Designing a minibinder against catfish archease

A phenylalanine on a loop, just beyond a helix studded with aspartates and aromatic rings, marks this site on archease from Ictalurus punctatus. All structures and binding outcomes here come from computer prediction, not from experiment.

Target sequence: MNDRELDLTEAQKAIKAKYPAINKKYEYLDHTADVQLHSWGDTLEEAFEQCAMAMFGYMTDTETVEPIDTIEIESEGDDLESLLFHFLDDWLFKFSADAFFVPREVKVLQLDRMRFTIRSIGWGEEFNLAKHPQGTEVKAITYSAMQICDKEKPEIFAIIDI

Starting binder, 91 residues: PPGEREELAEENADELIEFAKENADDLLEFQEELREQHEEAKRRGGDHEHRHHQHKHFLLRGNKNPKLDYLFDSYHVFMFAQLRQLVKAMQ

Structure prediction before any mutation:
């Protein structure tokens, strides 16, 4: 499940060769009919970034995504867990219903732990099945088994419905 | 599997184009409804699990071609994105 490999066309392989490999700080944990995302970072912000990238990495190979457009998203919650939920859901919405945007990279510009707000930006492009390989659709973010560790090793566990 | 996915996409390309032509206005209207619902939910902090059910129901309800049933049932998010791109290309 970690390092999922989709069957790529020669054109898709050429895109991957054009850019440096993405340094992934996430993995997928196998859990019944759902998928558990496990991400980490040197900061909590990076763990959030990597959780978003894990979600998109399940739907396509983000290394086939060119960083030619940008989208900025503001998200909020009532605590860290709901903030994470809305952060992931806002990015999922941009992909599934709004701009159909898939990021190569997501960066957290500001995470406010007092107001539970997050401002983030993504570099990527519009999702296109002729260009980006089809993985598995993410249907929803869940609160099931959600864990946010904000100490020595910032890390996140979140289950997505597929 | 890659072979199954490639065959289904090629076999259904004309059918997807036809669906986009026949449903262009409805696709645009549905998208705007999803945007409005999302903005309202952000103000209230609501749960968005219903969004993917809405994609599925919209596509299956409008579909008259049984060849597309599997794609709309199994890949309704990806198919909505593809159809919207087709509508955009027609404009």
């Amino acid at each position: 499940m970690n390092d999922r490999e989709l069957d790529l066309t020669e054109a898709q392989k050429a895109i991957k060769a054009k850019y440096p490999a993405i340094n992934k700080k996430y993995e997928y944990l196998d859990h019944t009919a759902d998928v558990q995302l496990h991400s980490w970072g040197d900061t909590l912000e990076e763990a959030f970034e990597q959780c978003a990238m894990a979600m998109f990495g399940y739907m396509t190979d983000t290394e086939t995504v060119e960083p030619i457009d940008t989208i900025e998203i503001e998200s909020e919650g009532d605590d860290l867990e709901s903030l994470l939920f809305h952060f992931l859901d806002d990015w999922l919405f941009k992909f599934s219903a709004d701009a159909f945007f898939v990021p190569r990279e997501v960066k957290v510009l500001q995470l406010d732990r007092m107001r539970f707000t997050i401002r983030s930006i993504g570099w990527g492009e519009e999702f296109n099945l002729a260009k980006h390989p089809q993985g598995t659709e993410v249907k929803a973010i869940t609160y099931s088994a959600m864990q946010i560790c904000d100490k020595e090793k910032p890390e996140i566990f979140a289950i997505i419905d597929i | 599997p890659p072979g199954e996915r490639e065959e289904l996409a090629e076999e259904n390309a004309d059918e997807l184009i036809e669906f986009a032509k026949e449903n262009a206005d409805d696709l645009l209207e549905f998208q705007e409804e999803l945007r409005e619902q999302h903005e309202e939910a952000k103000r209230r902090g609501g749960d968005h699990e219903h969004r993917h059910h809405q994609h599925k129901h919209f596509l299956l309800r409008g579909n008259k071609n049984p060849k597309l049933d599997y794609l709309f049932d199994s890949y309704h998010v990806f198919m909505f994105a593809q159809l919207r791109q087709l509508v955009k290309a027609m404009q």

Each candidate is built on the current lead, the best design so far, and compared with it. Replacements are always in the binder, and the residues they contact belong to the target.

1. Q: Binder Arg5 rests against target Gln134, while Ala13 has no steady contact. What does R5L/A13Q do?
A: Computed binding goes up, and both replacements are kept. Leu5 adds packing against Leu129 and a backbone hydrogen bond to Gln134. A nonpolar side chain may suit Leu129, though neither replacement is tested alone.

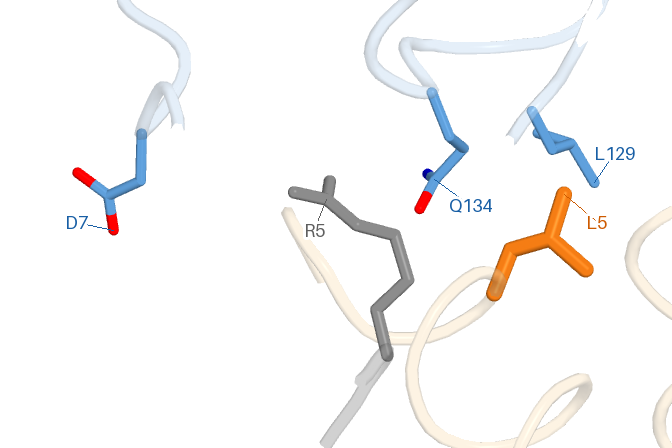
R5L near target Leu129 and Gln134, with the old side chain gray, the new one orange and target residues blue. In every panel, a dashed line is a polar contact in that particular model; the text counts only contacts that most of the models share.

2. Q: His50 touches target Ala140, His55 hydrogen-bonds to the Ser96 backbone, and Met79 lacks a steady partner. How does H50L/H55F/M79Y fare?
A: Predicted affinity is lower. Phe55 meets Ser96 and Ala97, and Tyr79 reaches Leu129, but this packing may not repay the lost hydrogen bond and the loosened Ala140 contact.

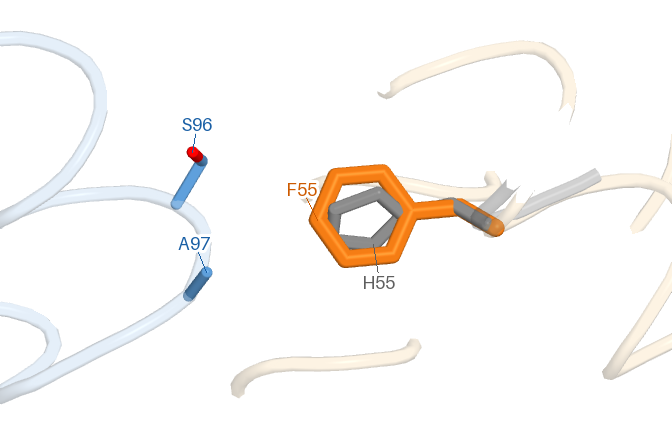
H55F beside target Ser96 and Ala97.

3. Q: Arg51 forms a salt bridge with target Asp89 and leans on Phe93, while the His76 backbone bonds to Glu137. What follows from R51F/H76R?
A: Computed binding is about the same. Phe51 lies against Leu92, Phe93 and Ser96, perhaps offsetting the missing bridge. Arg76 keeps the backbone bond but sits near the similarly charged Lys139.

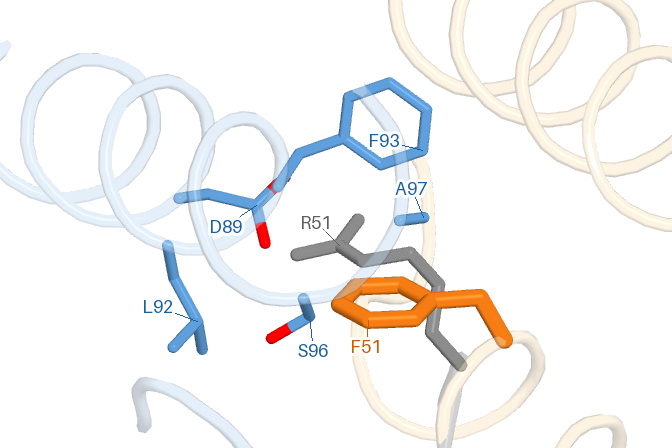
R51F among target Asp89, Leu92, Phe93 and Ser96.

4. Q: Phe78 nestles among target Met59, Phe95, Phe127 and residues 134–137, and Arg51 pairs with Asp89. What about R51K/F78Q?
A: This candidate is predicted to bind far more weakly. Lys51 preserves the salt bridge, but Gln78 retains only Phe127 and Glu137. Losing the ring from a largely nonpolar pocket is the likelier cause.

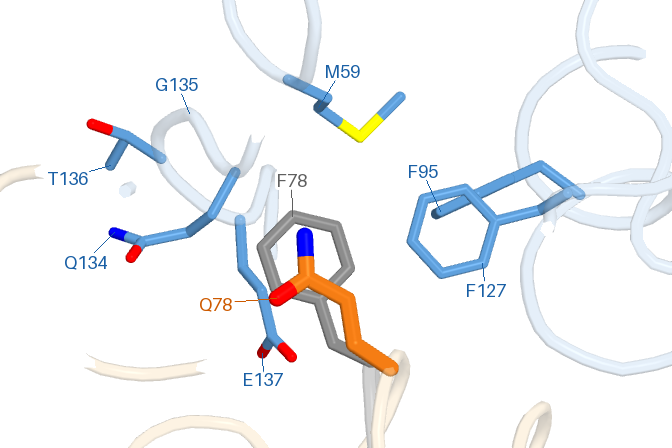
F78Q with target Met59, Phe95, Phe127 and Glu137.

5. Q: Leu5 contacts target Leu129 and Gln134, and both Ala81 and Arg84 touch Phe100. How does L5A/A81I/R84M compare?
A: Predicted affinity is higher, making this the current lead. Ile81 spans Phe95, Phe100 and Phe127, Met84 stays on Phe100, and Ala5 keeps Gln134. Fuller nonpolar coverage of the aromatic cluster probably helps, although the replacements share the credit.

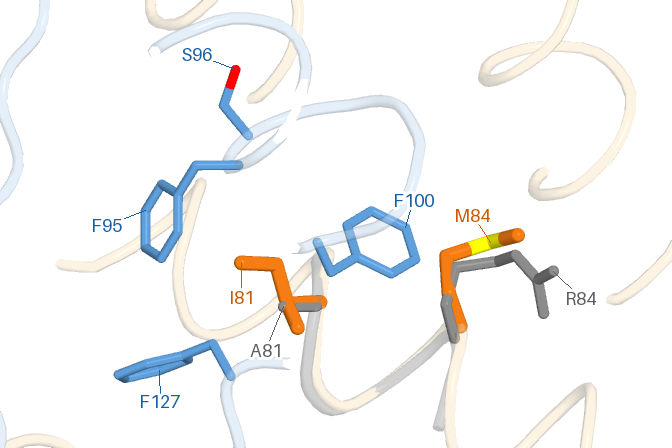
A81I/R84M near target Phe95, Phe100 and Phe127.

6. Q: His48 touches target Phe85 and His50 touches Ala140, while Gly46 and His57 have no steady partners. What does G46E/H48P/H50N/H57D change?
A: Computed binding hardly moves. Pro48 meets Phe85 and Asp89, and binder Asp47 gains hydrogen bonds to His86 and Tyr143. Looser contact with Ala140 and Lys139 may cancel those gains.

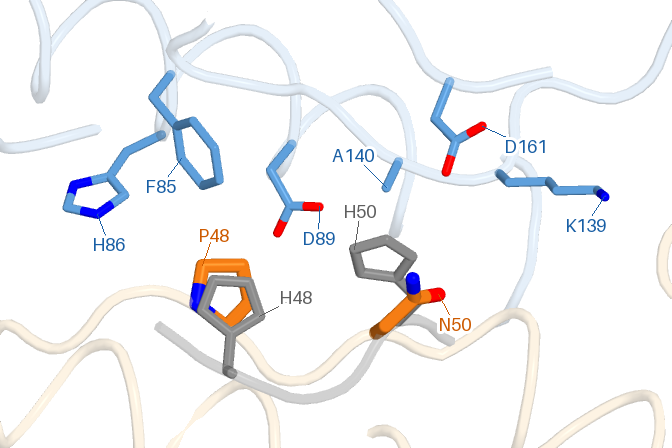
H48P/H50N with target Phe85, Asp89, Lys139 and Ala140.

7. Q: Phe78 occupies its pocket, Met79 grazes target Leu129, and Met84 rests on Phe100. What comes of F78W/M79T/M84L?
A: Computed binding goes down. Trp78 reaches Met59 but loses the backbone bond to Glu137, suggesting that the larger ring fits awkwardly. Thr79 has no lasting contact, and Leu84 remains on Phe100.

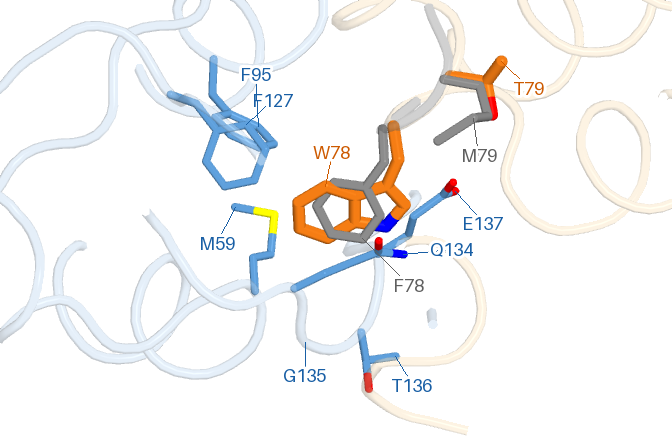
F78W/M79T with target Met59, Phe95, Phe127 and Glu137.

8. Q: Arg51 engages target Asp89 and Phe93, and Ser74 brushes Glu137. Where does R51V/S74E land?
A: Predicted affinity is roughly level. Val51 finds Phe85, Ala140 and Ile141, while binder Glu74 stays peripheral. New packing may again stand in for the salt bridge.

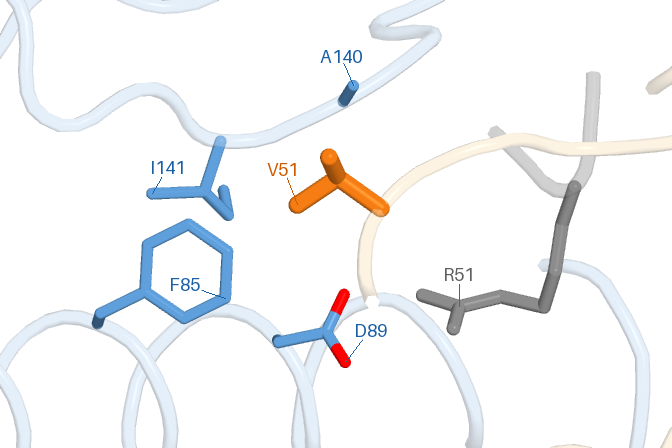
R51V near target Phe85, Asp89, Ala140 and Ile141, with the old binder overlaid on the new pose.

9. Q: Leu34 sits on target Ala97, and Tyr75 on Gln134. What is the effect of L34N/Y75V?
A: The candidate is predicted to bind more weakly. Asn34 still touches Ala97, but a polar amide probably suits that methyl group less well. Val75 contacts Glu137 instead of Gln134, which may also cost something.

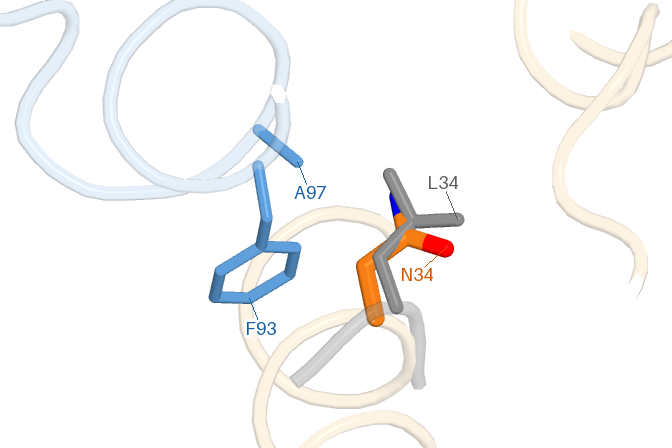
L34N beside target Phe93 and Ala97.

10. Q: Hydrogen bonds link Gln31 to target Ala97 and Asp98, His52 to Lys139, and Gln85 to Glu126 and Phe127, while Gly45 skims His86. How does Q31Y/G45H/H52E/Q85W do?
A: Predicted affinity is far lower, and the binder shifts position. Tyr31 and Trp85 add packing, but the bonds to Ala97, Lys139 and Glu126 disappear, plausibly unseating the interface.

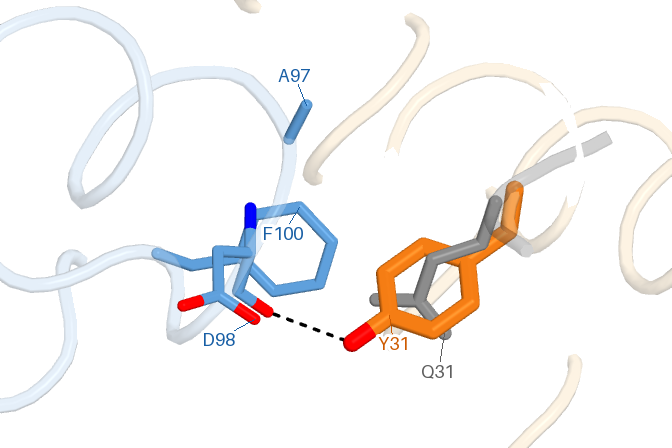
Q31Y with target Ala97, Asp98 and Phe100.

11. Q: His50 contacts target Ala140, the His76 backbone bonds to Glu137, and Lys88 just reaches Glu126. What happens with H50N/H76P/K88R?
A: Computed binding goes down, even though Asn50 bonds to Asp161 and Arg88 forms a salt bridge with Glu126. Pro76, lacking an amide hydrogen, loses the backbone bond, and binder Gly3 and Glu4 release Gln134. Together these losses may outweigh the gains.

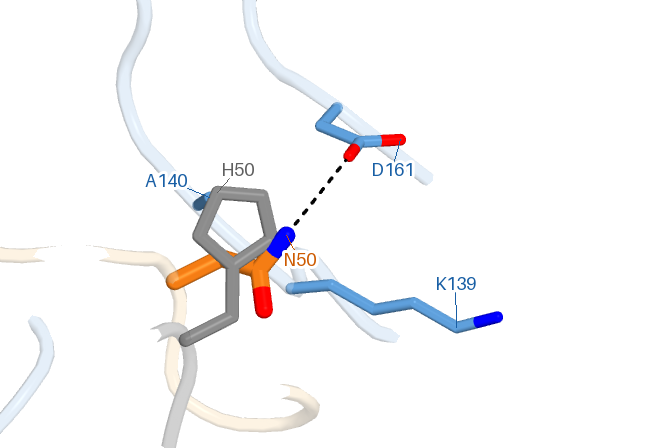
H50N near target Lys139, Ala140 and Asp161.

12. Q: The Gly3 and Glu4 backbones hold target Gln134, His38 hydrogen-bonds to Asp90, and Met84 touches Phe100. What does G3L/E4T/H38I/M84V bring?
A: Computed binding goes down sharply as the binder changes position. Leu3 and Thr4 make no steady contact, Ile38 keeps only Phe93, and Val84 stays on Phe100. Losing polar anchors at both ends of the first helix may be responsible.

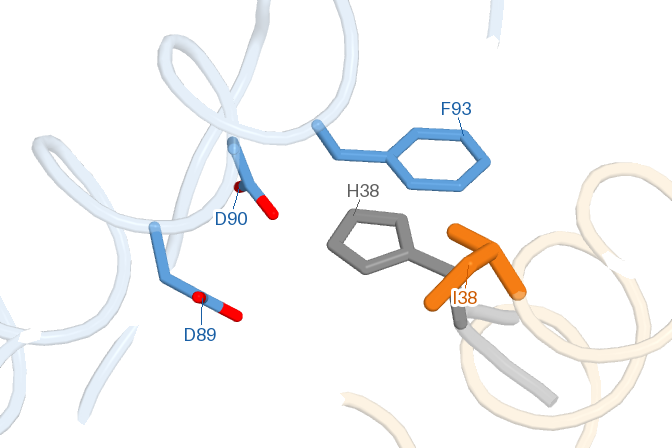
H38I beside target Asp89, Asp90 and Phe93.

13. Q: Glu6 touches target Leu129, Arg51 pairs with Asp89, His76 bonds to Glu137, and Gln85 to Glu126 and Phe127. What about E6R/R51V/H76P/Q85N?
A: Predicted affinity is little changed. Arg6 keeps Leu129 and Asn85 keeps Phe127, while Val51 and Pro76 only graze the target. A new bond from binder His48 to Asp89 may partly compensate.

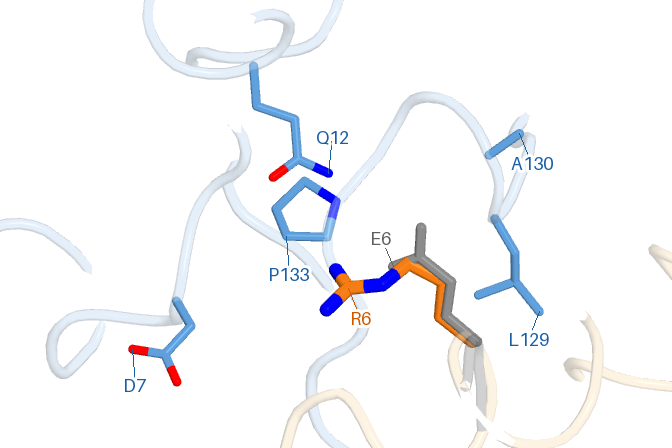
E6R near target Leu129, Ala130 and Pro133.

14. Q: Arg51, His52 and His76 bond to target Asp89, Lys139 and Glu137, respectively. How does R51A/H52E/H76K fare?
A: It is predicted to bind far more weakly, in an altered position. Lys76 pairs with Glu137 but nears the positive Lys139, Ala51 loses contact, and Glu52 merely brushes Tyr143. H52E also appears in candidate 10, hinting that this acidic neighborhood disfavors a carboxylate at 52.

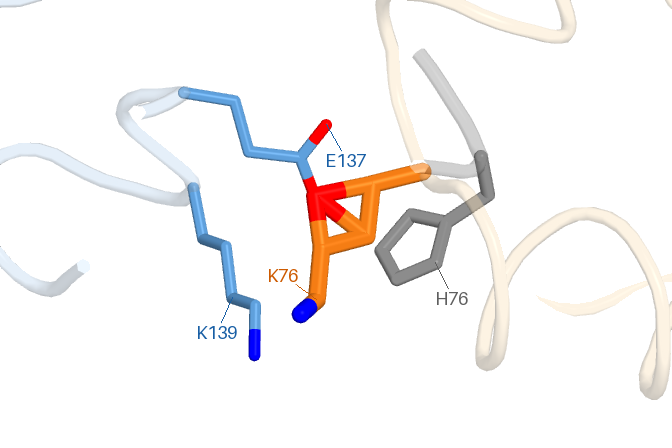
H76K with target Glu137 and Lys139.

15. Q: Ala5 holds target Gln134, Glu6 touches Leu129, and Phe78 lies against Phe95 and Phe127. What results from A5L/E6Y/F78K?
A: Predicted affinity is lower. Leu5 and Tyr6 both contact Leu129, while Lys78 bonds to Gln134 and the Met59 and Gly135 backbones but leaves Phe95. Those bonds probably only partly repay placing a charge in the pocket.

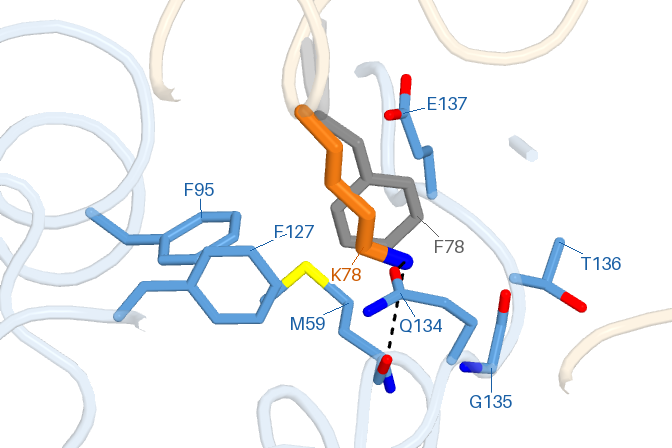
F78K among target Met59, Phe95, Gln134 and Gly135.

16. Q: Arg51 bridges to target Asp89, and the His76 backbone bonds to Glu137. What does R51H/H76E do?
A: Computed binding holds about steady. His51 has no lasting contact, and Glu76 keeps the backbone bond despite the like charge. The Arg51 salt bridge therefore seems dispensable.

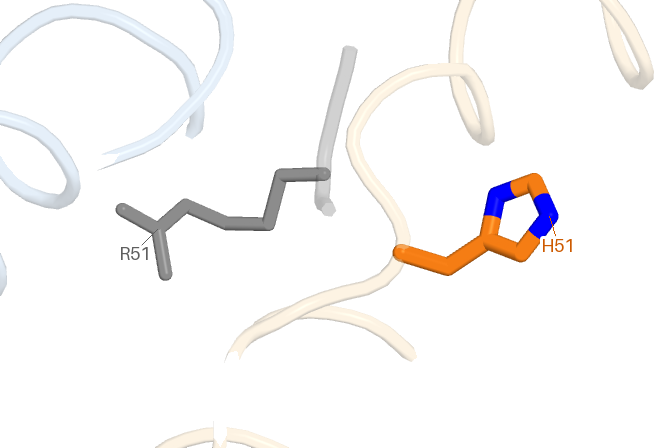
R51H, with the old binder overlaid on the new pose.

17. Q: Pro1 grazes target Gln134, Glu6 touches Leu129, His52 holds Lys139, and Phe78 fills its pocket. How does P1G/E6R/H52Y/F78Y compare?
A: It is predicted to bind about as tightly. Gly1 bonds to Gln134, Arg6 adds Ala130, and Tyr52 bonds to Asp89 while still touching Lys139. Tyr78 bonds to the Met59 and Gly135 backbones, perhaps balancing its lost Phe95 packing and Glu137 bond.

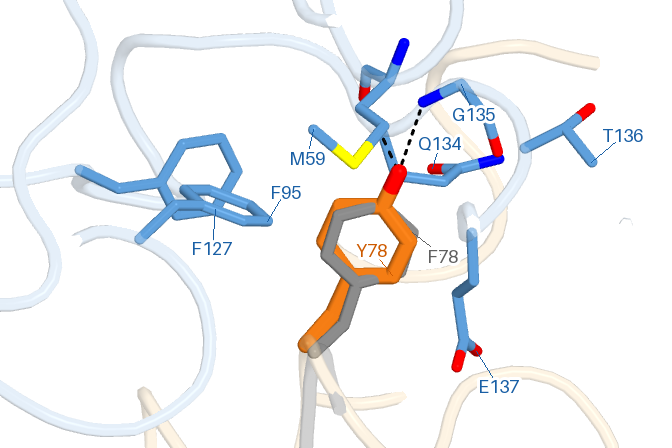
F78Y with target Met59, Phe95, Phe127 and Gly135.

18. Q: Pro1 skims target Gln134, Pro2 touches Leu6, His50 meets Ala140, and Val77 rests on Ser96 and Glu137. What follows from P1Y/P2Y/H50R/V77F?
A: Predicted affinity is much lower. Arg50 pairs with Asp79 and Phe77 adds Met59 and Phe95, but neither tyrosine engages. The binder shifts and its residues 3–5 lose their bonds to Gln134, possibly because of the added bulk.

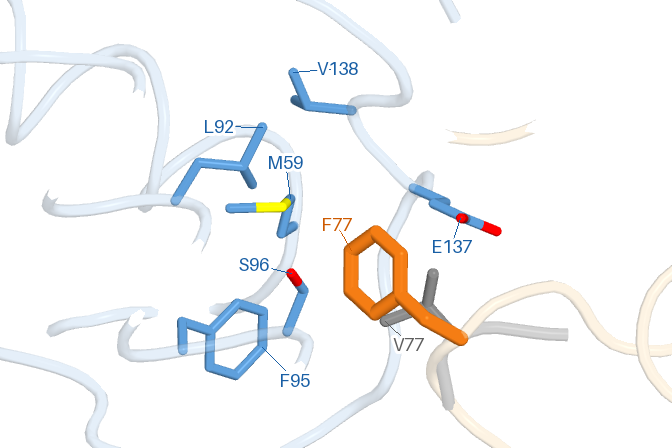
V77F near target Met59, Phe95, Ser96 and Glu137.

19. Q: Gly46 has no steady partner, His48 touches target Phe85, His76 bonds to Glu137, and Lys88 brushes Glu126. What happens with G46E/H48P/H76P/K88R?
A: Computed binding goes up slightly, and these replacements are kept. Pro48 adds Asp89, Arg88 bridges to Glu126, and binder Asp47 bonds to His86 and Tyr143, while Glu46 and Pro76 make only glancing contact. The gains may narrowly outweigh the lost backbone bond at 76.

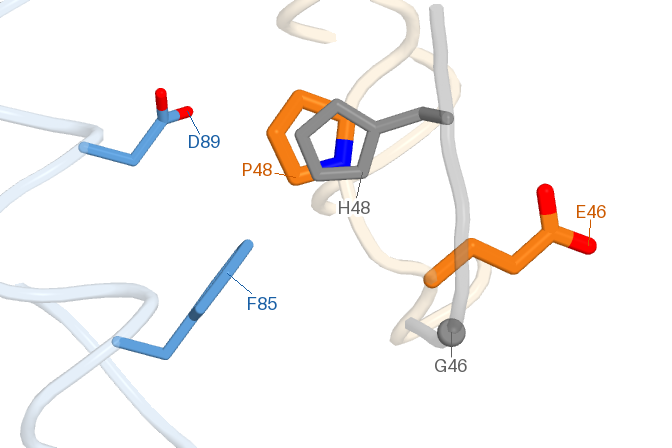
H48P/G46E near target Phe85 and Asp89.

Candidate 19 is the best overall. It differs from the start by R5A/A13Q/G46E/H48P/H76P/A81I/R84M/K88R and is predicted to bind far more tightly than that design.

Final sequence: PPGEAEELAEENQDELIEFAKENADDLLEFQEELREQHEEAKRRGEDPEHRHHQHKHFLLRGNKNPKLDYLFDSYPVFMFIQLMQLVRAMQ

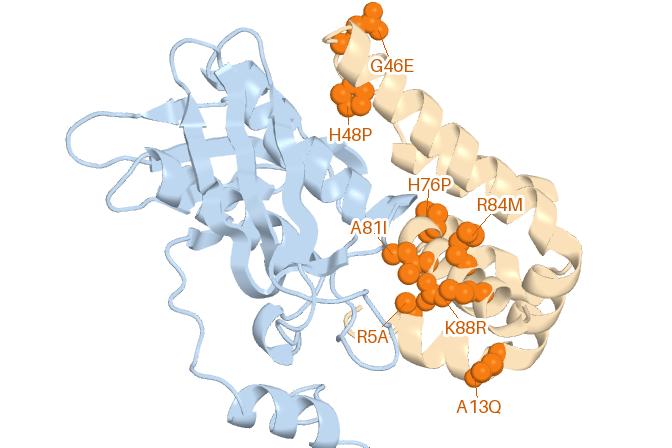
The final complex, with the target pale blue, the binder pale orange and side chains that differ from the start as orange spheres.

The predictions favor nonpolar coverage of target Phe95, Phe100 and Phe127, supplied by binder Phe78, Phe80, Ile81 and Met84. Tyrosine appears tolerable at 78, whereas candidates with glutamine, lysine or tryptophan there have lower predicted affinity.

Around this core, the favored binder holds target Gln134 through the backbone of residues 3–5 and lays Leu34 on Ala97. Its polar side chains link Gln31 and His55 to the target backbone, His38 and Lys42 to Asp90, and Gln85 and Arg88 to Glu126. Binder positions 51 and 76 accept varied side chains.

Because replacements come in groups, single-position lessons remain inferences. The predictions nonetheless argue against glutamate at binder position 52, against adding bulk at the N-terminal tip, and against trading the hydrogen bonds at 31, 38 and 55 for extra nonpolar surface.